A tyrosine stands out from a loop of the target, methyltransferase-like protein 27-like from Astacidea, its aromatic ring bordering a site built largely from valine-rich β-strands. The binder that meets it is a 65-residue minibinder. Every structure and binding effect described here is predicted by computation, and none is measured in a laboratory.

Target, possibly one domain of the full protein: MFTDTYDVVVVSGAMCEGHVPVRGIDDMVRVTKPGGLVVISMRLEFLETVEEYRNRLEPHMNQLEQKGVWHKVARTVVPGYYCGKEGVVFSYRVV

Starting binder: MLDAQVQFEDGKRYLTLTNLESGKKGEIIADSIDAIVLVKPESDNIVTAKVDDDGIKYEVTVELQ

The two are predicted to dock like this:
Amino acid sequence: MFTDTYDVVVVSGAMCEGHVPVRGIDDMVRVTKPGGLVVISMRLEFLETVEEYRNRLEPHMNQLEQKGVWHKVARTVVPGYYCGKEGVVFSYRVV
Amino acid sequence: MLDAQVQFEDGKRYLTLTNLESGKKGEIIADSIDAIVLVKPESDNIVTAKVDDDGIKYEVTVELQ
């Protein structure tokens, strides 16, 4: 993947145990143009049950926002993401 | 500038793209819960998207209307 290439980056389902680590967020931002959108969807419960993410994933997203790297557009809890389980969708606009 | 909304239905992912200046919209559908979609401009209100649909990789061109 190349820097500053895409207008929209959507990552659905890859945020789970043993897959994309928290630092993968940095790569999503890196490949997205300024003004571009990053959309991440995952199982809601994984924010608390997956060790890589609990107390780490959302704080990292917040840290990038505090640094001015991107801005939160939405954090939306959705029903029926996977097998009747809730999901969460994060939308962030890269600066 | 594009907005993107993801809807989840019947195991599929529906990505709706909106040009925020014109209001024109387009849709990309992925059949799997595990999908990566990378969207870049092609021309005015035409985009190309690289889709990784649970390991099945393809590219689509979408005209926003």

That tyrosine is the target's Tyr81, and the binder's Phe8 and Arg13 both lie against it. Nearby, the binder's fourth strand pairs through backbone hydrogen bonds with the target stretch from Asp7 to Ser12. Each step mutates the current lead, initially the starting binder, and is judged against it.

## Step 1: Pro41Leu

Pro41, on the binder's fourth strand, rests against the target's Asp7. Should Pro41Leu be made, recognition of the target is predicted to improve.

Leucine keeps that contact and adds a backbone hydrogen bond to Asp7, although the binder's Leu17 eases away from the target's Val8. Proline lacks an amide hydrogen and constrains the backbone, so replacing it probably lets the strand bond further along the target. This variant becomes the current lead.

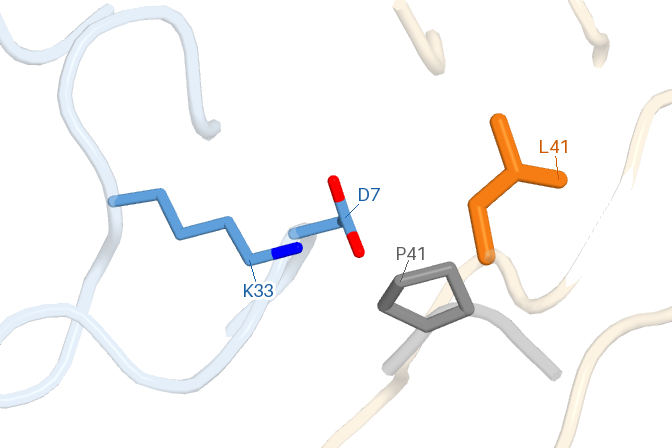
Pro41Leu beside the target's Asp7 and Lys33, with the old side chain in gray, the new one in orange and target residues in blue. Only one of the repeated predictions is pictured each time, with dashes for its possible hydrogen bonds; only those that persist from model to model count as bonds in the text.

## Step 2: Ile36Thr

Ile36, on the same strand, only grazes the target's Val10. Within the binder, the Ile36Thr change makes little difference to predicted affinity.

Threonine brushes the target's Val10 and Val11. Both side chains are β-branched and suit a strand, and so marginal a contact seems indifferent to the added hydroxyl. The lead stands.

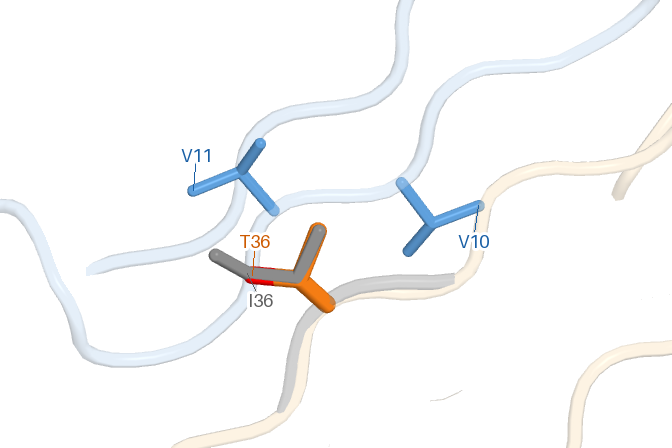
Ile36Thr with the target's Val10 and Val11.

## Step 3: Lys50Arg

Lys50, on the binder's fifth strand, just reaches the target's Tyr6. If the binder undergoes Lys50Arg, the complex is expected to form about as readily.

Arginine makes the same glancing contact. One long cation replaces another at the rim, apparently to little effect, and lysine stays.

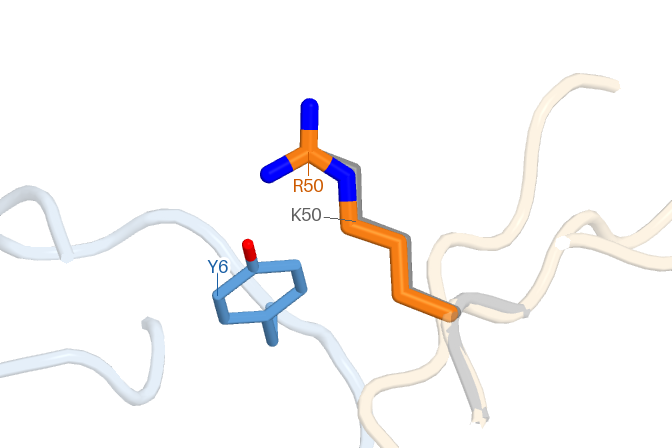
Lys50Arg near the target's Tyr6.

## Step 4: Leu17Arg, Lys40Glu and Leu41Phe

Leu17, on the binder's second strand, skims the target's Val8. Lys40 lies against the target's Tyr6, and Leu41 touches and bonds to its Asp7. For Leu17Arg, Lys40Glu and Leu41Phe together, predicted binding is far lower.

Glu40 and Phe41 preserve their predecessors' contacts, but Arg17 finds no lasting partner. The binder shifts on the target, and its Arg13 loses a hydrogen bond to the backbone of the target's Tyr81. A charge introduced beside a hydrophobic patch may be costly, as may an acid near Asp7, but the effects cannot be separated. All three are dropped.

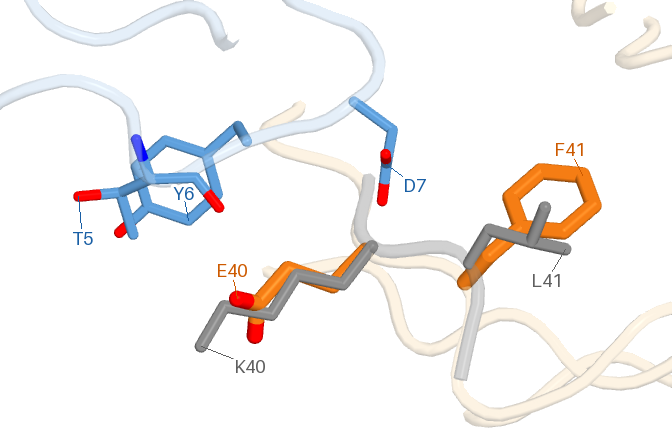
Lys40Glu and Leu41Phe with the target's Thr5, Tyr6 and Asp7.

## Step 5: Lys40Ser

The binder's Lys40 leans on the target's Tyr6. With Lys40Ser, the modelled grip on the target is about as tight as before.

Serine makes only faint contact with the target's Thr5, Tyr6 and Asp7. Neither lysine's length nor its charge appears to add much here. The lead is unchanged.

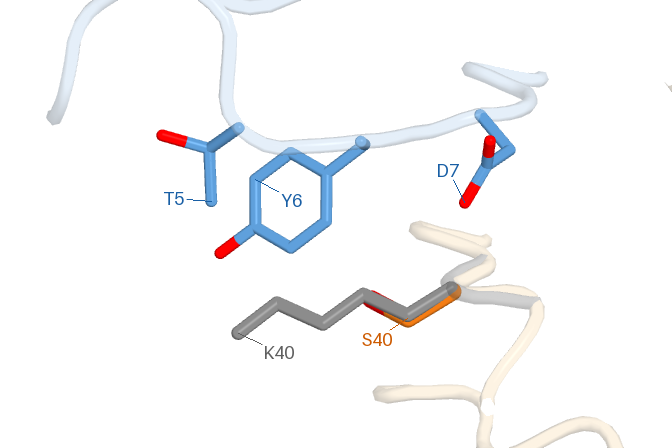
Lys40Ser beside the target's Thr5, Tyr6 and Asp7.

## Step 6: Phe8Ser, Leu20Gln and Ile33Leu

Phe8, on the binder's first strand, nestles among the target's Ser41, Val78, Tyr81 and Val89. In the binder's loops, Leu20 grazes the target's Arg93, while Ile33 meets its Tyr82 and bonds through the backbone to its Ser12. Should Phe8Ser, Leu20Gln and Ile33Leu be made, predicted recognition deteriorates.

Gln20 and Leu33 keep the old contacts, but Ser8 merely brushes the target's Gly80 and Tyr81. The binder's Val6 settles against the target's Val39, and its Arg13 gains a hydrogen bond to Tyr81. Removing the phenyl ring from its mostly nonpolar niche is the likeliest cost, though it is not tested alone. The set is discarded.

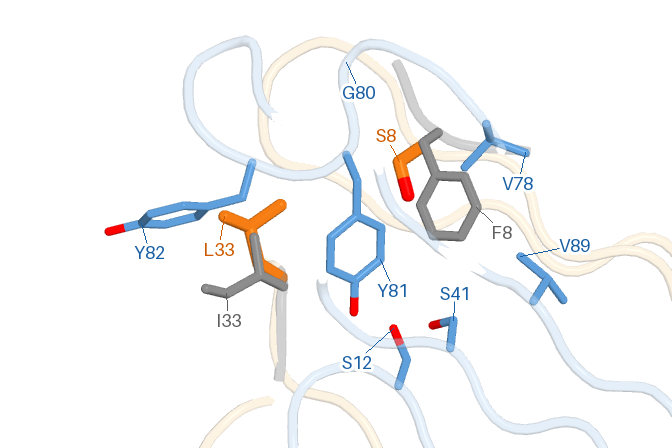
Phe8Ser and Ile33Leu among the target's Ser12, Ser41, Val78, Tyr81, Tyr82 and Val89.

## Step 7: Phe8Trp, Val39Phe and Lys50Met

The binder's Phe8 occupies the niche by the target's Tyr81, and its Lys50 skims the target's Tyr6. Its Val39 pairs backbone to backbone with the target's Asp7 and Val8 and presses on the latter. Together, Phe8Trp, Val39Phe and Lys50Met sharply decrease predicted affinity.

Trp8 keeps the target's Val78 and Tyr81 and bonds to the backbone of Pro79, but loses Ser41 and Val89. Phe39 retains the pairing and reaches the target's Val10, while Met50 stays peripheral. The binder's Met1 and Leu2 give up the target's Arg93 for other neighbours, and Arg13 loses its bond to the Tyr81 backbone. The larger rings may prevent the surfaces from seating properly, though no single mutation can be blamed. None is kept.

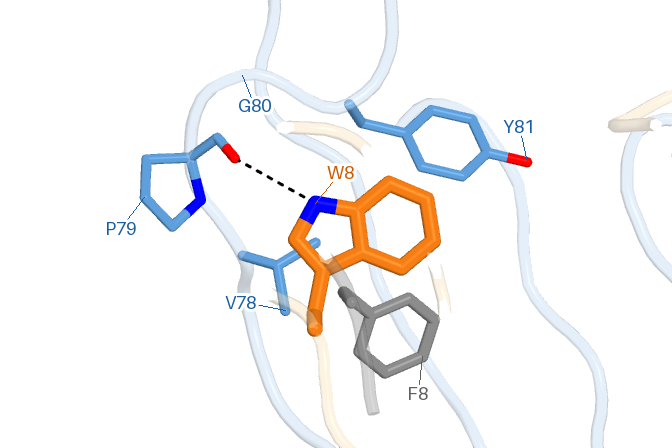
Phe8Trp with the target's Val78, Pro79, Gly80 and Tyr81, the old binder laid onto the new pose.

## Step 8: Val39Leu

The binder's Val39 sits within the paired strand, against the target's Val8. If the binder undergoes Val39Leu, the complex is predicted to form less readily.

Leucine keeps both that contact and the backbone bonds. The binder's Val37 slips off the target's Val10, and its Leu2 gains the target's Asp7. Compact, β-branched valine favors strand geometry and probably fits better than a longer side chain, which could also contribute to the result with Phe39. Valine stays.

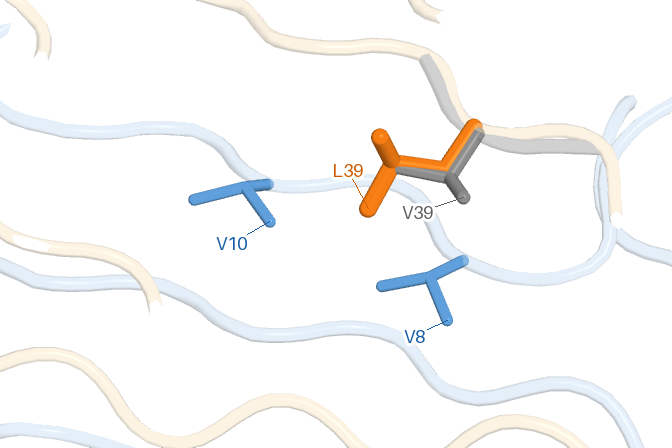
Val39Leu with the target's Val8 and Val10.

## Step 9: Leu41Lys

The binder's Leu41 meets the target's Asp7 through both packing and a backbone hydrogen bond. For Leu41Lys, computed binding holds steady.

Lysine loses the packing and forms no salt bridge, but keeps the hydrogen bond. This suggests that the gain in step 1 comes from the backbone more than from leucine's side chain. The lead retains leucine.

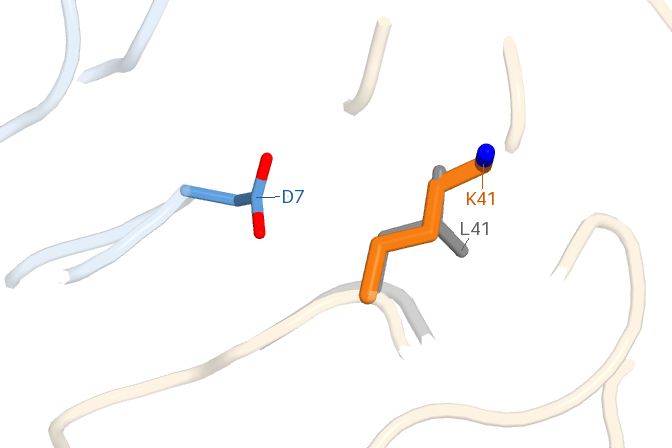
Leu41Lys beside the target's Asp7.

## Step 10: Arg13Tyr

Arg13, on the binder's second strand, lies along the target's Tyr81 and hydrogen-bonds to its backbone and to Ser12. The Arg13Tyr variant is predicted to hold the target about as well as the current lead.

Tyrosine gives up those bonds and rests on the target's Val10 and Ser12, while the binder's Val6 reaches the target's Val89. Either the new packing compensates or arginine's bonds are worth little against competing water. The mutation is not adopted.

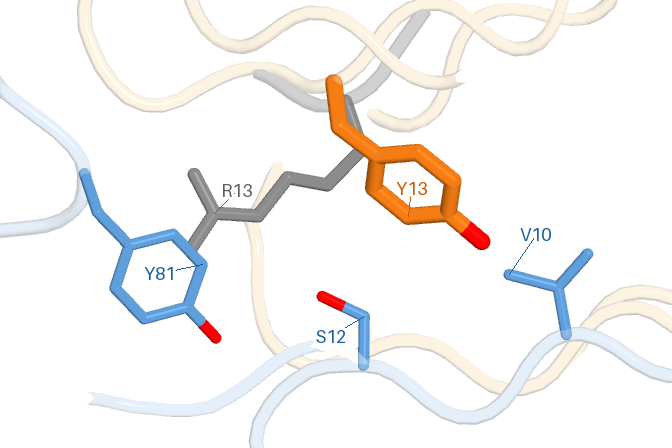
Arg13Tyr with the target's Val10, Ser12 and Tyr81.

## Step 11: Val6Leu, Arg13Leu and Thr48Ser

Val6, on the binder's first strand, falls just short of firm contact with the target's Val10 and Val39. Arg13 bonds to the target's Ser12 and Tyr81, and Thr48, on the fifth strand, has no consistent partner. Should Val6Leu, Arg13Leu and Thr48Ser be made, recognition is expected to improve.

Leu6 now sits firmly on both target valines. Leu13 only grazes Ser12, Ser48 remains uninvolved, and the binder's Phe8 loses the target's Val89. Leucine's extra reach at position 6 plausibly fills a hydrophobic gap, although its share of the gain is not isolated. All three mutations pass into the current lead.

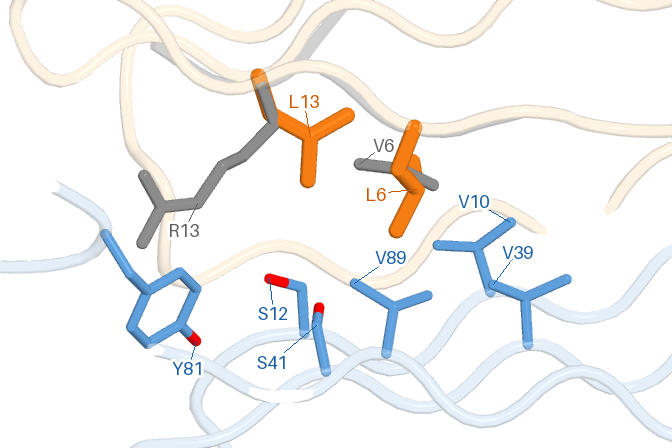
Val6Leu and Arg13Leu among the target's Val10, Ser12, Val39, Ser41, Tyr81 and Val89.

## Step 12: Lys40Trp

The binder's Lys40 still lies against the target's Tyr6. The Lys40Trp change leaves predicted affinity much as it is.

Tryptophan rests on the same tyrosine. With serine and tryptophan both tolerated, the position is probably exposed enough for size to matter little. Lysine remains.

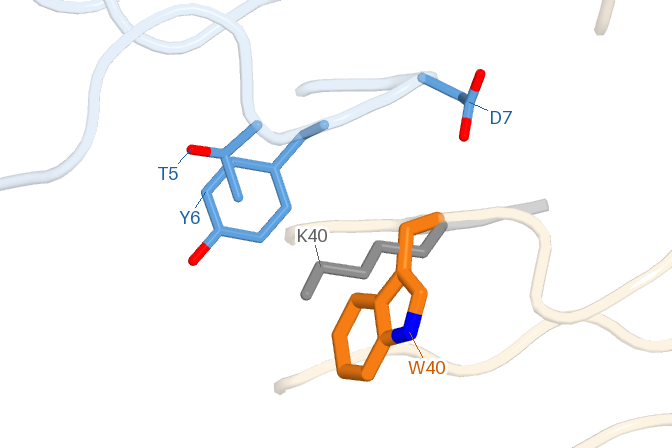
Lys40Trp with the target's Thr5, Tyr6 and Asp7.

## Step 13: Asp3Ser, Ala4Val and Lys40Arg

On the binder's first strand, Asp3 brushes the target's Leu37 and Arg93, and Ala4 sits on its Val8. Lys40 contacts the target's Tyr6. If the binder undergoes Asp3Ser, Ala4Val and Lys40Arg, the modelled complex forms about as readily.

Ser3 and Arg40 reproduce the old contacts, and Val4 extends to the target's Val39. The binder's Phe8 regains the target's Val89, while its Val37 loses the target's Val10. Packing seems to be redistributed without net benefit, and the lead stands.

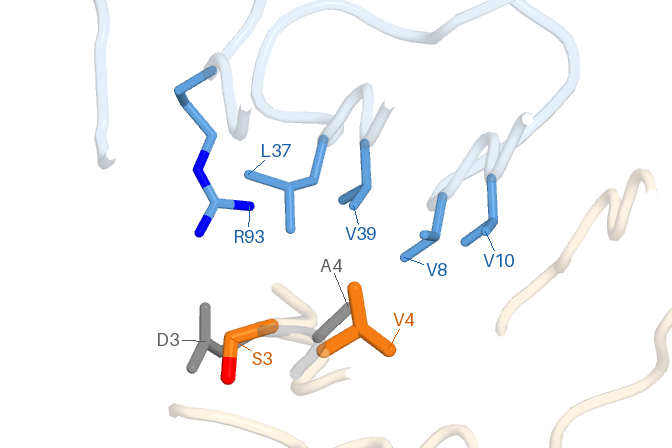
Asp3Ser and Ala4Val with the target's Val8, Val10, Leu37, Val39 and Arg93.

## Step 14: Leu41Lys in the new background

In the current lead, Leu41 still touches and bonds to the target's Asp7. For Leu41Lys, predicted binding is again steady.

This time lysine keeps the packing as well as the backbone bond. The outcome is the same with or without that packing, again pointing to the backbone. Leucine is retained.

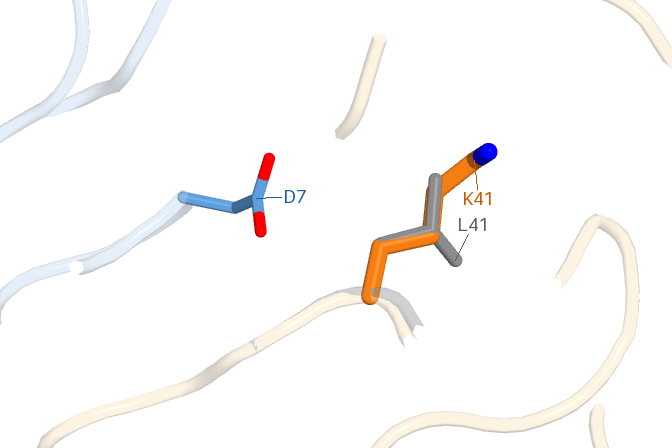
Leu41Lys next to the target's Asp7.

## Step 15: Leu2Ile, Leu38Lys and Val39Tyr

The binder's Leu2 touches the target's Val8 and bonds through its backbone to Arg93. Leu38 covers the target's Met1, Tyr6 and Val9, and the binder's Val39 pairs with Asp7 and Val8. With Leu2Ile, Leu38Lys and Val39Tyr, the computed grip is looser than before.

Ile2 and Tyr39 keep the old contacts, while Lys38 loses the target's Met1. The binder's Val37 and Leu41 stop packing against the target, though Phe8 regains Val89. Bulk at position 39 is a reasonable suspect given step 8, but a charge on the hydrophobic patch at position 38 may also hurt. The set is left behind.

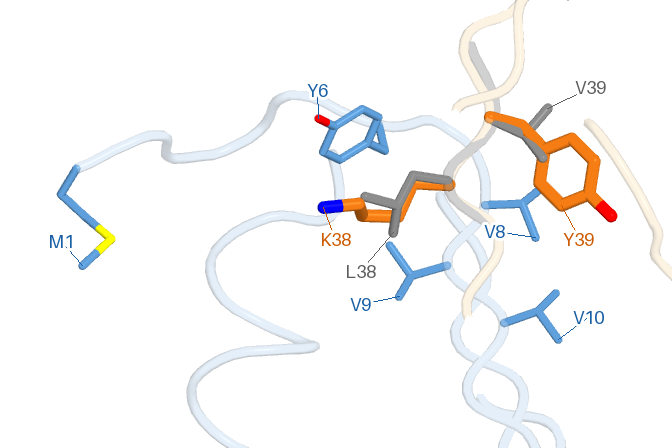
Leu38Lys and Val39Tyr with the target's Met1, Tyr6, Val8, Val9 and Val10.

## Step 16: Leu20Lys

The binder's loop residue Leu20 lies at the fringe of the target's Arg93. Should Leu20Lys be made, predicted recognition continues essentially unaltered.

Lysine brings a like charge close to that arginine, but the binder's Asp3 forms a salt bridge with it, and Leu17 settles onto the target's Val8. These effects may cancel, or water may screen the charges. The lead keeps leucine.

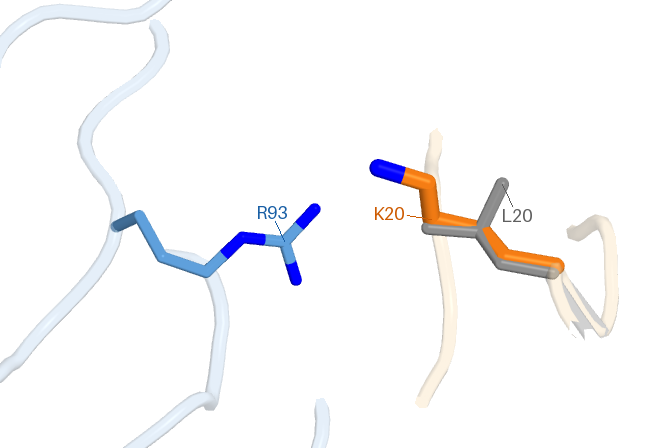
Leu20Lys near the target's Arg93.

## Step 17: Ile33Thr

The binder's Ile33 now lies against the target's Tyr81 and Tyr82, with its backbone bonded to Ser12. The Ile33Thr change does not appreciably alter predicted affinity.

Threonine loses the packing on both rings but preserves the hydrogen bond, suggesting that this side chain contributes little. The mutation is not carried forward.

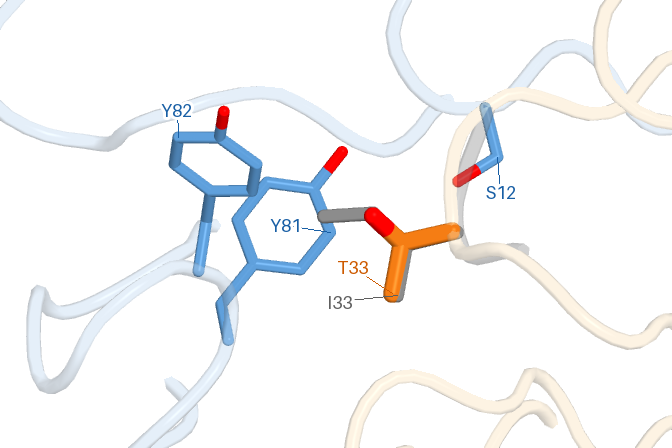
Ile33Thr with the target's Ser12, Tyr81 and Tyr82.

## The resulting design

The best design is the lead from step 11, carrying Val6Leu, Arg13Leu, Pro41Leu and Thr48Ser. It is predicted to bind far better than the starting binder, with a confidently modelled interface.

Final binder: MLDAQLQFEDGKLYLTLTNLESGKKGEIIADSIDAIVLVKLESDNIVSAKVDDDGIKYEVTVELQ

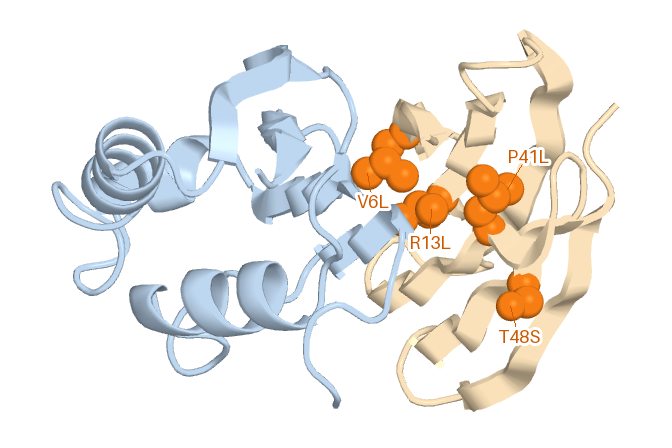
The whole final complex, with the target in pale blue, the binder in pale orange and the side chains that differ from the start as orange spheres.

## What the target asks of a binder

The predictions favor a strand that pairs with the target from Asp7 to Ser12. Binder positions 35, 37 and 39 supply the pairing, and positions 33 and 41 add backbone bonds at either end. Position 41 does better with leucine or lysine than with proline. Position 39 prefers compact valine: leucine fares worse alone, and aromatic rings appear only in poorer combinations.

Around that strand, the favored design is hydrophobic. The binder's Leu2, Ala4, Leu6 and Leu15 cover the target's Val8, Val10 and Val39, its Leu38 lies across Tyr6 and Val9, and its Phe8 fills the niche beside Tyr81. The evidence for leucine at position 6, for phenylalanine over serine or tryptophan at 8, and against charge at 17 and 38 comes only from combined mutations and is correspondingly tentative.

Binder positions 13, 20, 33, 36, 40 and 50 each accept a substitution with little predicted effect. The predictions favor keeping the backbone bonds and the close nonpolar fit, while avoiding proline at the end of the paired strand and extra bulk at position 39.